# Shaping a nanobody against ATP synthase subunit delta

The surface this nanobody covers is made of helices and their connecting loops, where leucines, methionines and prolines lie among polar and charged side chains. It belongs to ATP synthase subunit delta from a Bacteroidales bacterium. None of these binders has been made or assayed, so every structure and binding effect is a computed prediction.

Target sequence: MNSGAITKRYATALLRLTQENGSGDRVCAQVLRMLRDPSSLPSPMEPDLHAFLMLLVRNDRTPYLQRILRTFVDLHCEATGLSHVILTSAVPSEALEKQVRETIESSTGTKVLLESDVDPSLIGGYRVEVGGMMLDASVRRQFELLERNFIEKNNRIV

Starting nanobody: QVQLVESGGGLVQAGGSLRLSCTASGRTFSNLFMAWFRQAPGKERDRVSAILTTGSGGWYHDSVKGRFTISRDNAKNTVYLQMNSLKPEDTAVYYCAAGGLLGLGNSNSFDYWGQGTQVTVSS

Folding the sequences together gives this model.
Amino acid sequence: MNSGAITKRYATALLRLTQENGSGDRVCAQVLRMLRDPSSLPSPMEPDLHAFLMLLVRNDRTPYLQRILRTFVDLHCEATGLSHVILTSAVPSEALEKQVRETIESSTGTKVLLESDVDPSLIGGYRVEVGGMMLDASVRRQFELLERNFIEKNNRIV
Amino acid sequence: QVQLVESGGGLVQAGGSLRLSCTASGRTFSNLFMAWFRQAPGKERDRVSAILTTGSGGWYHDSVKGRFTISRDNAKNTVYLQMNSLKPEDTAVYYCAAGGLLGLGNSNSFDYWGQGTQVTVSS
């Protein structure tokens, strides 16, 4: 079985488990924390997540874990009507996070689950990923304008 | 950069008990899981039991459920395997292994291995 099929199979299993037990939002929150800070595990860990991680250890699937968890977040967002957005920026900015959220919410009509990350190598810019899907041209233009404003503000603050 | 040191193996009569220990030293990843494996002569290495650094309970291979107990002392970075009601088929070299859950999405589940400790169960 190739890695993509393994990833989809396990992510779907976790989605179904969390739907059965009503734990989806809590497990998703713990998963996002694990993905952001891979050096620690949630404590206390949700029982469904603990059982799932032990299943991966038992079945020798832990090398796929990061891809499985990313796919689970996307599936959970699809099932609950959230747009999953990953914002990577050169510097942390609550204002940028708010603007990105508002742009996506107005464009898609959905609520947003936002992950923020910082990558100084972007040299004052930012990148937005939405569930691995391409944004339409009008949304891309809005982000281009936001990026220019973000770069200008950060340069002036120096 | 994690080193695993095993102890507690030996020769025991059927029905007896042994307690294996595995201590992690050096830099320790807080996002680790630890496991016991065993390898009998001429056989592949089999998974015996596993435990996470957080959460509750451990996992056990069906062949050892009810007889073996895995536990963890996080203050000592040590994992134990209490082996009760030992049988001749439990004879093997027992290995401690550790792996990280995230950031280690490579081809191997376990990045760190002990040198193994011999357990021999005589009838």

Residues are numbered sequentially along each chain, not by an antibody scheme, and CDR1, CDR2 and CDR3 are the nanobody's binding loops. Every substitution is in the binder. Each variant is built on and compared with the current lead, initially the starting nanobody.

## 1. N31T

Q: What does N31T do in CDR1?

A: Predicted binding is essentially unchanged, so the starting design stays. Binder N31 hydrogen-bonds to the backbone of target P38 and S39 and lies along the loop from P38 to L41. T31 makes no steady contact, and the binder repositions. Those contacts seem dispensable, or else the new pose compensates for them.

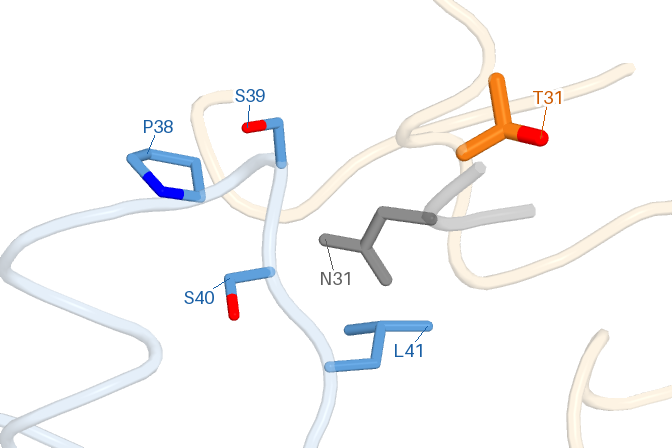
N31T beside target P38, S39, S40 and L41, with the old side chain gray, the new one orange and target residues blue. In every panel, a dashed line is a polar contact in that particular model; some don't hold up in repeat predictions, and the text doesn't count them.

## 2. T54V

Q: How does T54V in CDR2 fare?

A: This variant is predicted to bind much more tightly and becomes the current lead. Threonine packs against target L41. Valine keeps that contact, adds M45 and forms a backbone hydrogen bond to H50, while binder S56 loses its own. The two side chains have nearly the same shape, but valine carries a methyl in place of a hydroxyl, which probably suits these greasy neighbors better.

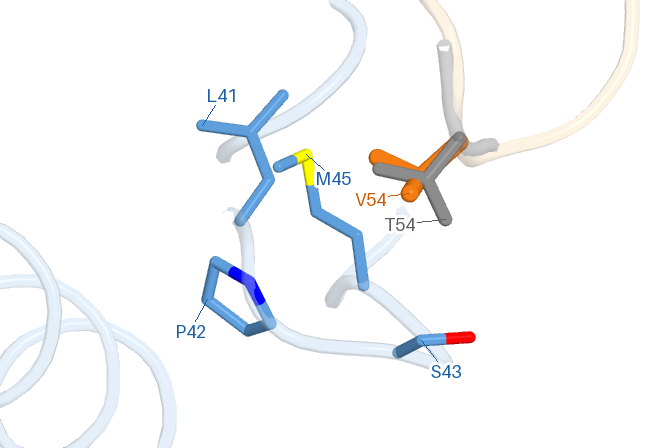
T54V with target L41, P42, S43 and M45.

## 3. V54D, L102F, N106R

Q: What happens when V54D in CDR2 joins L102F and N106R in CDR3?

A: The combination is computed to be strongly unfavorable and is dropped. Aspartate at 54 keeps target L41 but loses M45 and the bond to H50. Phenylalanine at 102 retains P38 and Q66 but gives up M34 and L65, and the new arginine finds no steady partner as the pose moves. A charge against a hydrophobic patch is a plausible cost, though the effects cannot be separated.

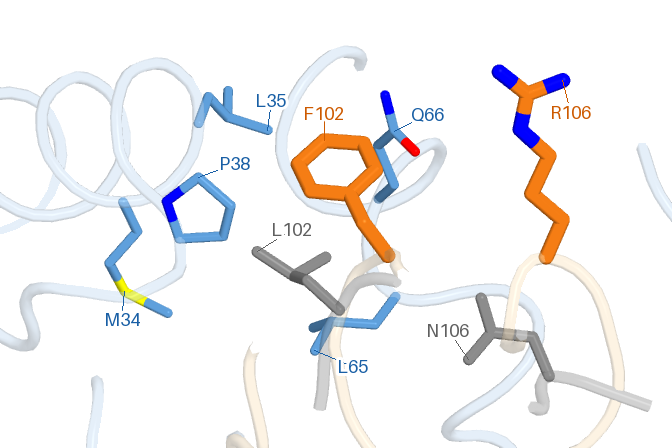
L102F and N106R, with target M34, L35, P38, L65 and Q66.

## 4. L101I

Q: Does L101I in CDR3 make a difference?

A: Yes, it is predicted to bind far more weakly, and leucine stays. L101 rests on target L41 and L65. Isoleucine keeps L65 but trades L41 for M34 and P38, while binder L102 loses M34 and binder S109 stops packing on D60. Both side chains are hydrophobic, so shape is the likely issue: isoleucine branches closer to the backbone and may fit less comfortably.

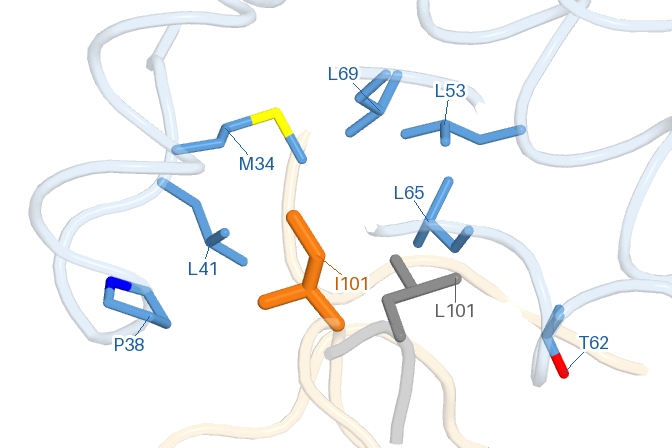
L101I among target residues including M34, P38, L41 and L65.

## 5. F29S, F110W

Q: What comes of pairing F29S in CDR1 with F110W in CDR3?

A: The pair is computed to be favorable, and both enter the current lead. Each position only grazes the target before and after, 29 near S39 and 110 near D60. The binder settles differently, however: its L32 now packs on target L41 and L53, and its F33 on L53, while S30 and N31 lose hydrogen bonds to the target backbone. The benefit may come indirectly from this hydrophobic packing, with neither substitution creditable alone.

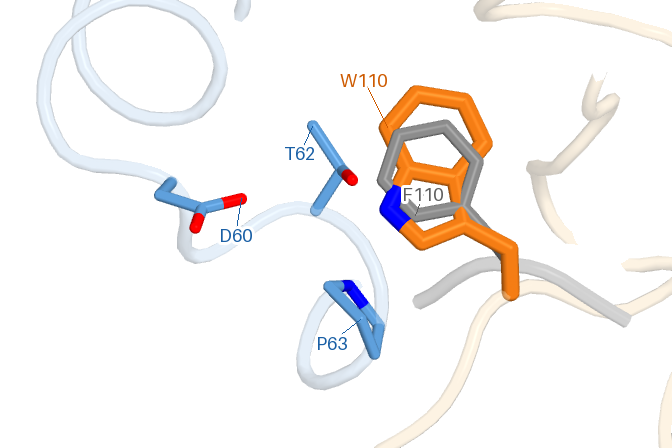
F110W near target D60, T62 and P63, with the old binder overlaid on the new pose.

## 6. S29A, G105W, N106Q

Q: How do S29A in CDR1 and G105W and N106Q in CDR3 perform together?

A: Much weaker binding is predicted, and the lead is kept. The backbone of binder G105 hydrogen-bonds to target R67. Tryptophan instead lies against L35, P38 and Q66, and binder S107 also loses its bond to R67. A29 and Q106 lose the faint contacts of their predecessors. Glycine may permit a loop shape that a bulky residue disrupts, although it is not tested alone.

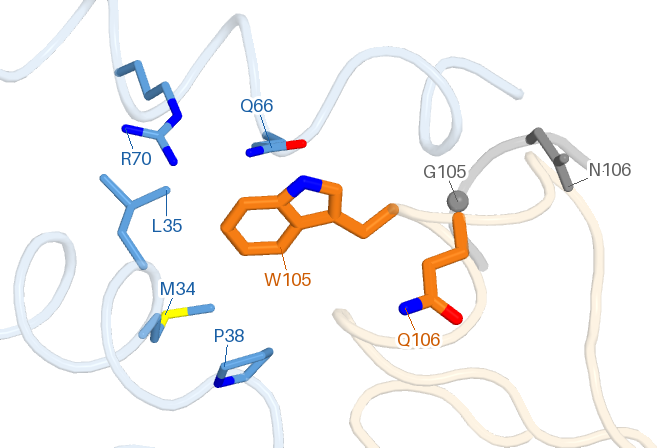
G105W and N106Q with target M34, L35, P38, Q66 and R70, the old binder overlaid on the new pose.

## 7. G57E, L102Y, L104D

Q: What is the effect of G57E in CDR2 with L102Y and L104D in CDR3?

A: This variant is predicted to bind more tightly, and all three substitutions are carried forward. Glycine at 57 hardly reaches target M54, whereas glutamate packs against H50 and M54. Binder V54 also regains its backbone bond to H50. Position 102, by now without steady contact, just brushes Q66 as tyrosine, and 104 brushes Q66 either way. The clearest contact gains are in CDR2, but the result belongs to the whole set.

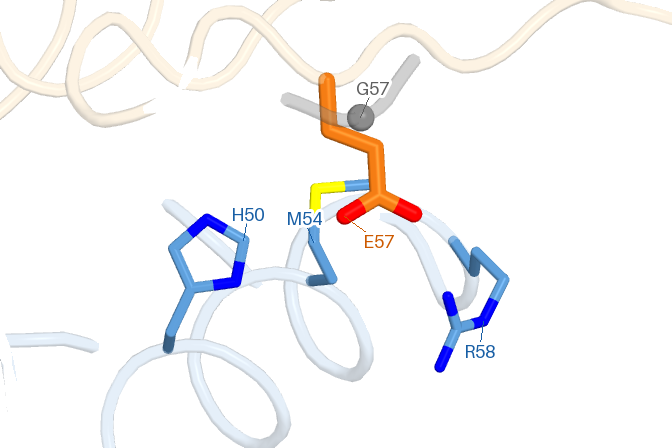
G57E with target H50, M54 and R58.

## 8. S29V, L32M

Q: Where do S29V and L32M in CDR1 leave the design?

A: Together they are computed to be unfavorable, so neither is kept. Methionine at 32 holds target L53 but exchanges L41 for M34, and position 29 remains peripheral. In CDR3, G103 loses its hydrogen bond to target Q66, and S107 and N108 lose theirs to R67, though N106 gains one. A change in CDR1 packing may thus unsettle another loop.

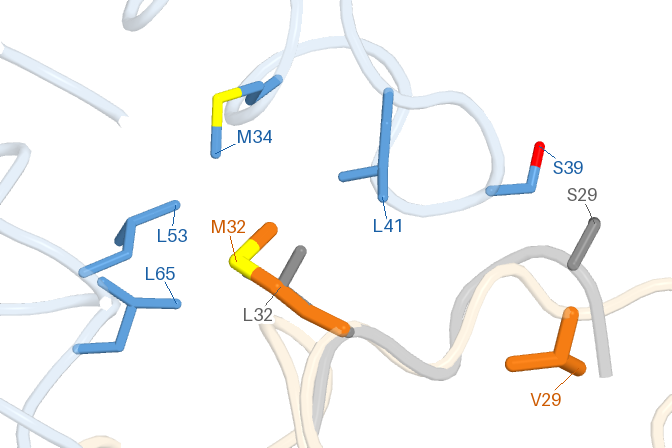
L32M and S29V with target M34, S39, L41, L53 and L65.

## 9. A50K, N108W

Q: What follows from A50K in CDR2 and N108W in CDR3?

A: The variant is predicted to bind much more weakly and is set aside. Where alanine only grazes target V57, lysine forms a salt bridge with D60 and a hydrogen bond to T62. But tryptophan abandons N108's packing on target Y64 and its bond to R67. The binder shifts, pulling its L32 and F33 off target L53. The new charge pairing apparently cannot repay these losses.

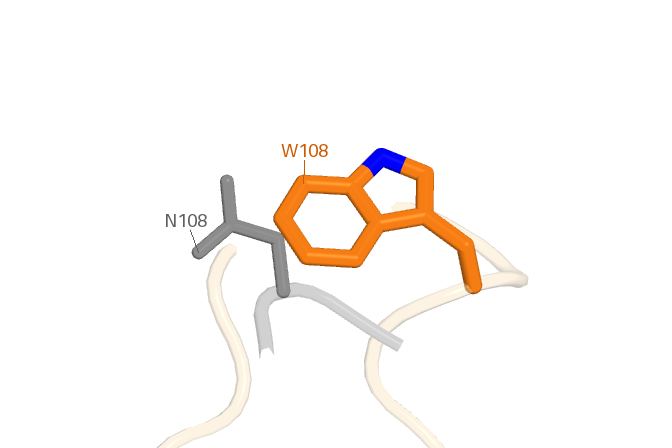
N108W with the old binder overlaid on the new pose and no target residue near enough to draw.

## 10. N106S

Q: Does N106S in CDR3 matter?

A: It is computed to be neutral, and the lead is unchanged. Asparagine and serine both just brush target R67, so this side chain probably contributes little.

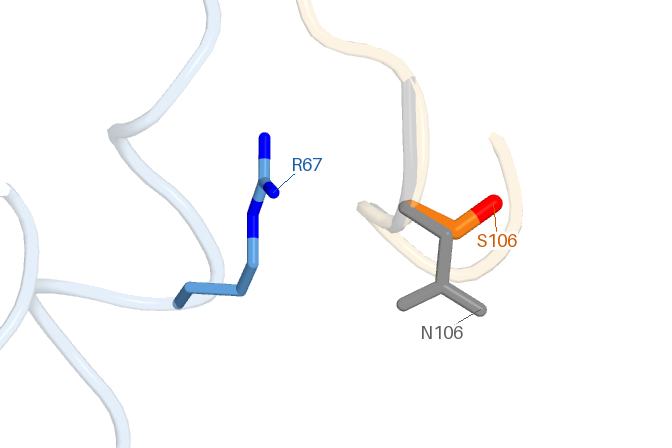
N106S beside target R67.

## 11. S109P

Q: How does CDR3 respond to S109P?

A: Binding is predicted to weaken, so serine stays. Proline turns a faint contact with target P63 into real packing, yet binder G105 and S107 lose their backbone bonds to R67, and binder N108 leaves Y64. Proline's ring restricts the backbone and may pull these neighbors out of position.

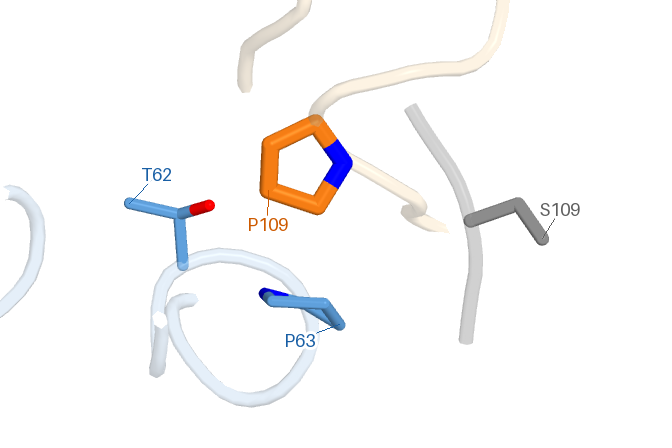
S109P with target T62 and P63, the old binder overlaid on the new pose.

## 12. S30T

Q: What does S30T bring to CDR1?

A: Predicted binding stays level, and serine is retained. Threonine keeps serine's packing on target P38 and adds S39, an extra contact that seems worth little.

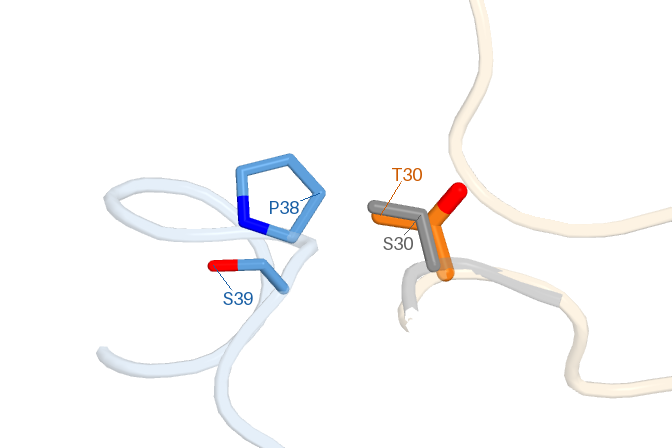
S30T beside target P38 and S39.

## 13. S29F, V54T, N108S

Q: What if S29F and V54T restore two starting residues, alongside N108S in CDR3?

A: The set is computed to be highly unfavorable and is discarded. Threonine at 54 keeps target M45 but loses L41 and the bond to H50, while 29 stays marginal. Serine at 108 loses target Y64 and R67, and the backbone bonds from binder G103, G105 and S107 disappear too. The result agrees with the earlier preference for valine, though the loosened CDR3 could matter as much.

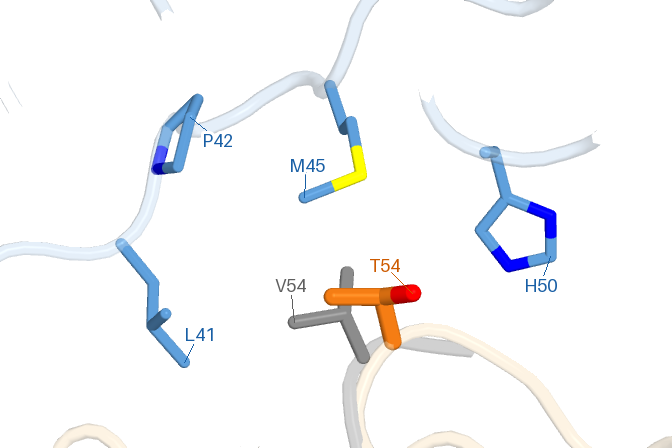
V54T with target L41, P42, M45 and H50.

## 14. S30R

Q: How does S30R in CDR1 compare?

A: No real change in binding is predicted, and the lead stands. Like threonine, arginine packs on target P38 and S39. This position appears tolerant of both size and charge.

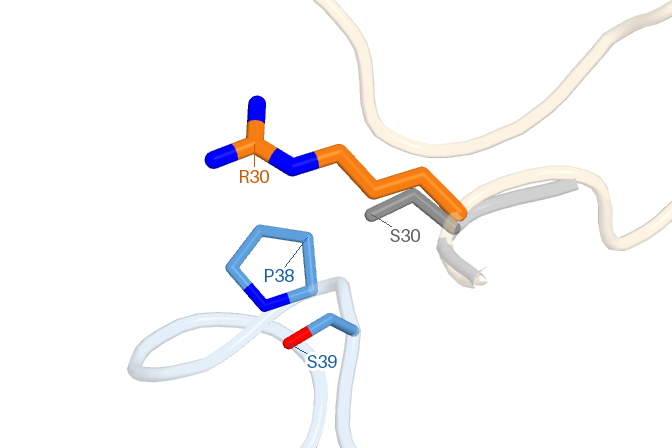
S30R beside target P38 and S39.

## 15. S29Q, L52I

Q: What do S29Q in CDR1 and L52I in CDR2 achieve?

A: The pair is computed to be about neutral and is not adopted. Glutamine packs on target S39, which serine only grazes. Isoleucine keeps leucine's contacts with target L53 and M54 but loses H50. Either both changes are minor or they offset each other.

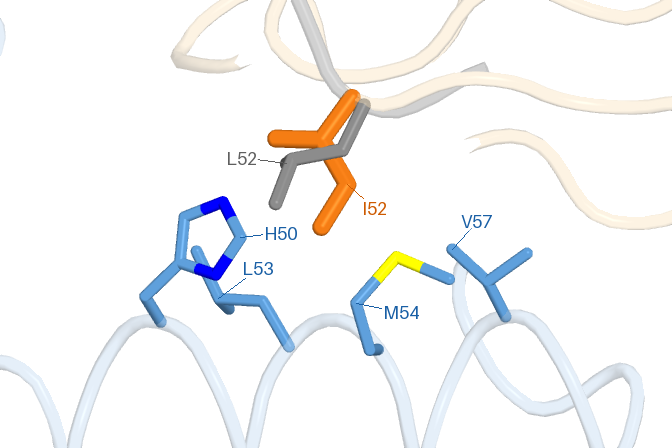
L52I with target H50, L53, M54 and V57.

## 16. E57D, N106K

Q: What is the outcome of E57D in CDR2 with N106K in CDR3?

A: The variant is predicted to bind about as well as the lead, which remains. The shorter aspartate keeps target M54 and loses H50, while lysine brushes R67 as asparagine does. Glutamate's reach to H50 therefore looks nonessential.

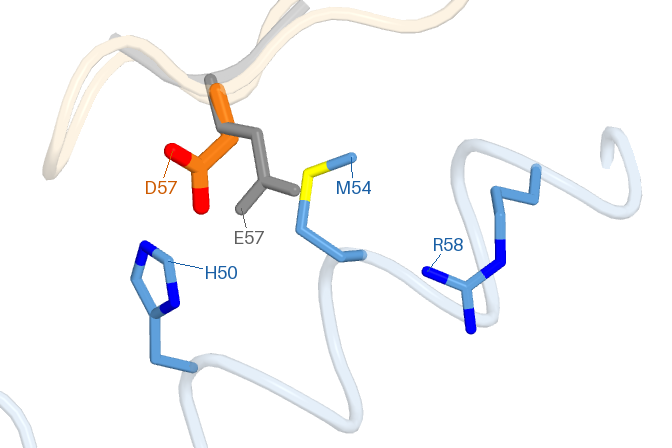
E57D with target H50, M54 and R58.

## 17. S107I, S109R

Q: How do S107I and S109R work out in CDR3?

A: They are predicted to make the nanobody bind more weakly and are left out. Isoleucine packs on target S3, Y64 and R67 but forfeits serine's backbone bond to R67. Binder N108 switches its hydrogen bond from R67 to Y64, and position 109 still only skims P63. Added packing seems a poor substitute for the bonds to R67.

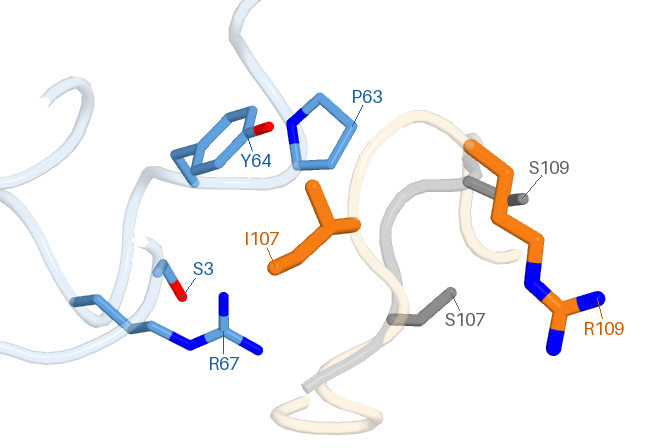
S107I and S109R with target S3, P63, Y64 and R67, the old binder overlaid on the new pose.

## 18. G58P, D104N

Q: What results from G58P in CDR2 and D104N in CDR3?

A: The computed effect is negligible, and the lead is kept. Proline loses glycine's faint contact with target M54, but neighbors compensate: binder G55 takes over V54's bond to H50, and S56 replaces E57 on M54. Position 104 skims target Q66 with or without its charge.

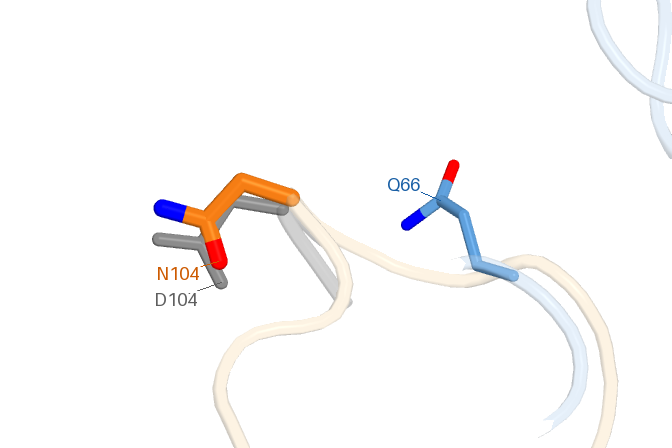
D104N beside target Q66.

## What this target wants

The best design is variant 7, which carries F29S, T54V, G57E, L102Y, L104D and F110W. It is predicted to bind much more tightly than the start, with a confidently modelled interface.

Final nanobody: QVQLVESGGGLVQAGGSLRLSCTASGRTSSNLFMAWFRQAPGKERDRVSAILTVGSEGWYHDSVKGRFTISRDNAKNTVYLQMNSLKPEDTAVYYCAAGGLYGDGNSNSWDYWGQGTQVTVSS

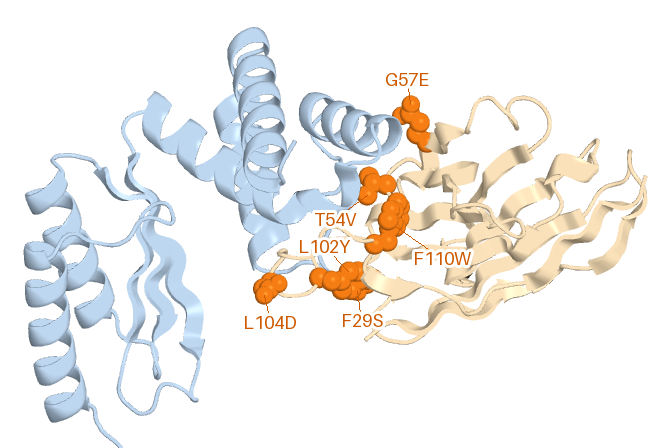
The final complex, with the target pale blue, the binder pale orange and the side chains that differ from the start as orange spheres.

The predictions favor well-fitted hydrophobic side chains on the target's greasy surface. The clearest cases are valine at binder 54, against target L41 and M45, and leucine at 101, against M34, L35, P38, L65 and Q66. Binder L32, F33 and L52 cluster on target L53, and E57 rests on H50 and M54. Binder R47 forms a salt bridge with target D60 and W59 packs on V57 and R58, though neither they nor F33 are varied here.

The predictions also favor a CDR3 that keeps its hydrogen bonds, from the backbone of binder G103 to target Q66 and from G105, S107 and N108 to R67. Glycine at 105, serine at 107 and 109, and asparagine at 108 are the safest choices, while 30 and 106 tolerate varied polar residues. They argue against a polar or charged side chain at 54, isoleucine at 101, proline at 109, and bulky residues that gain packing at the expense of the bonds to R67.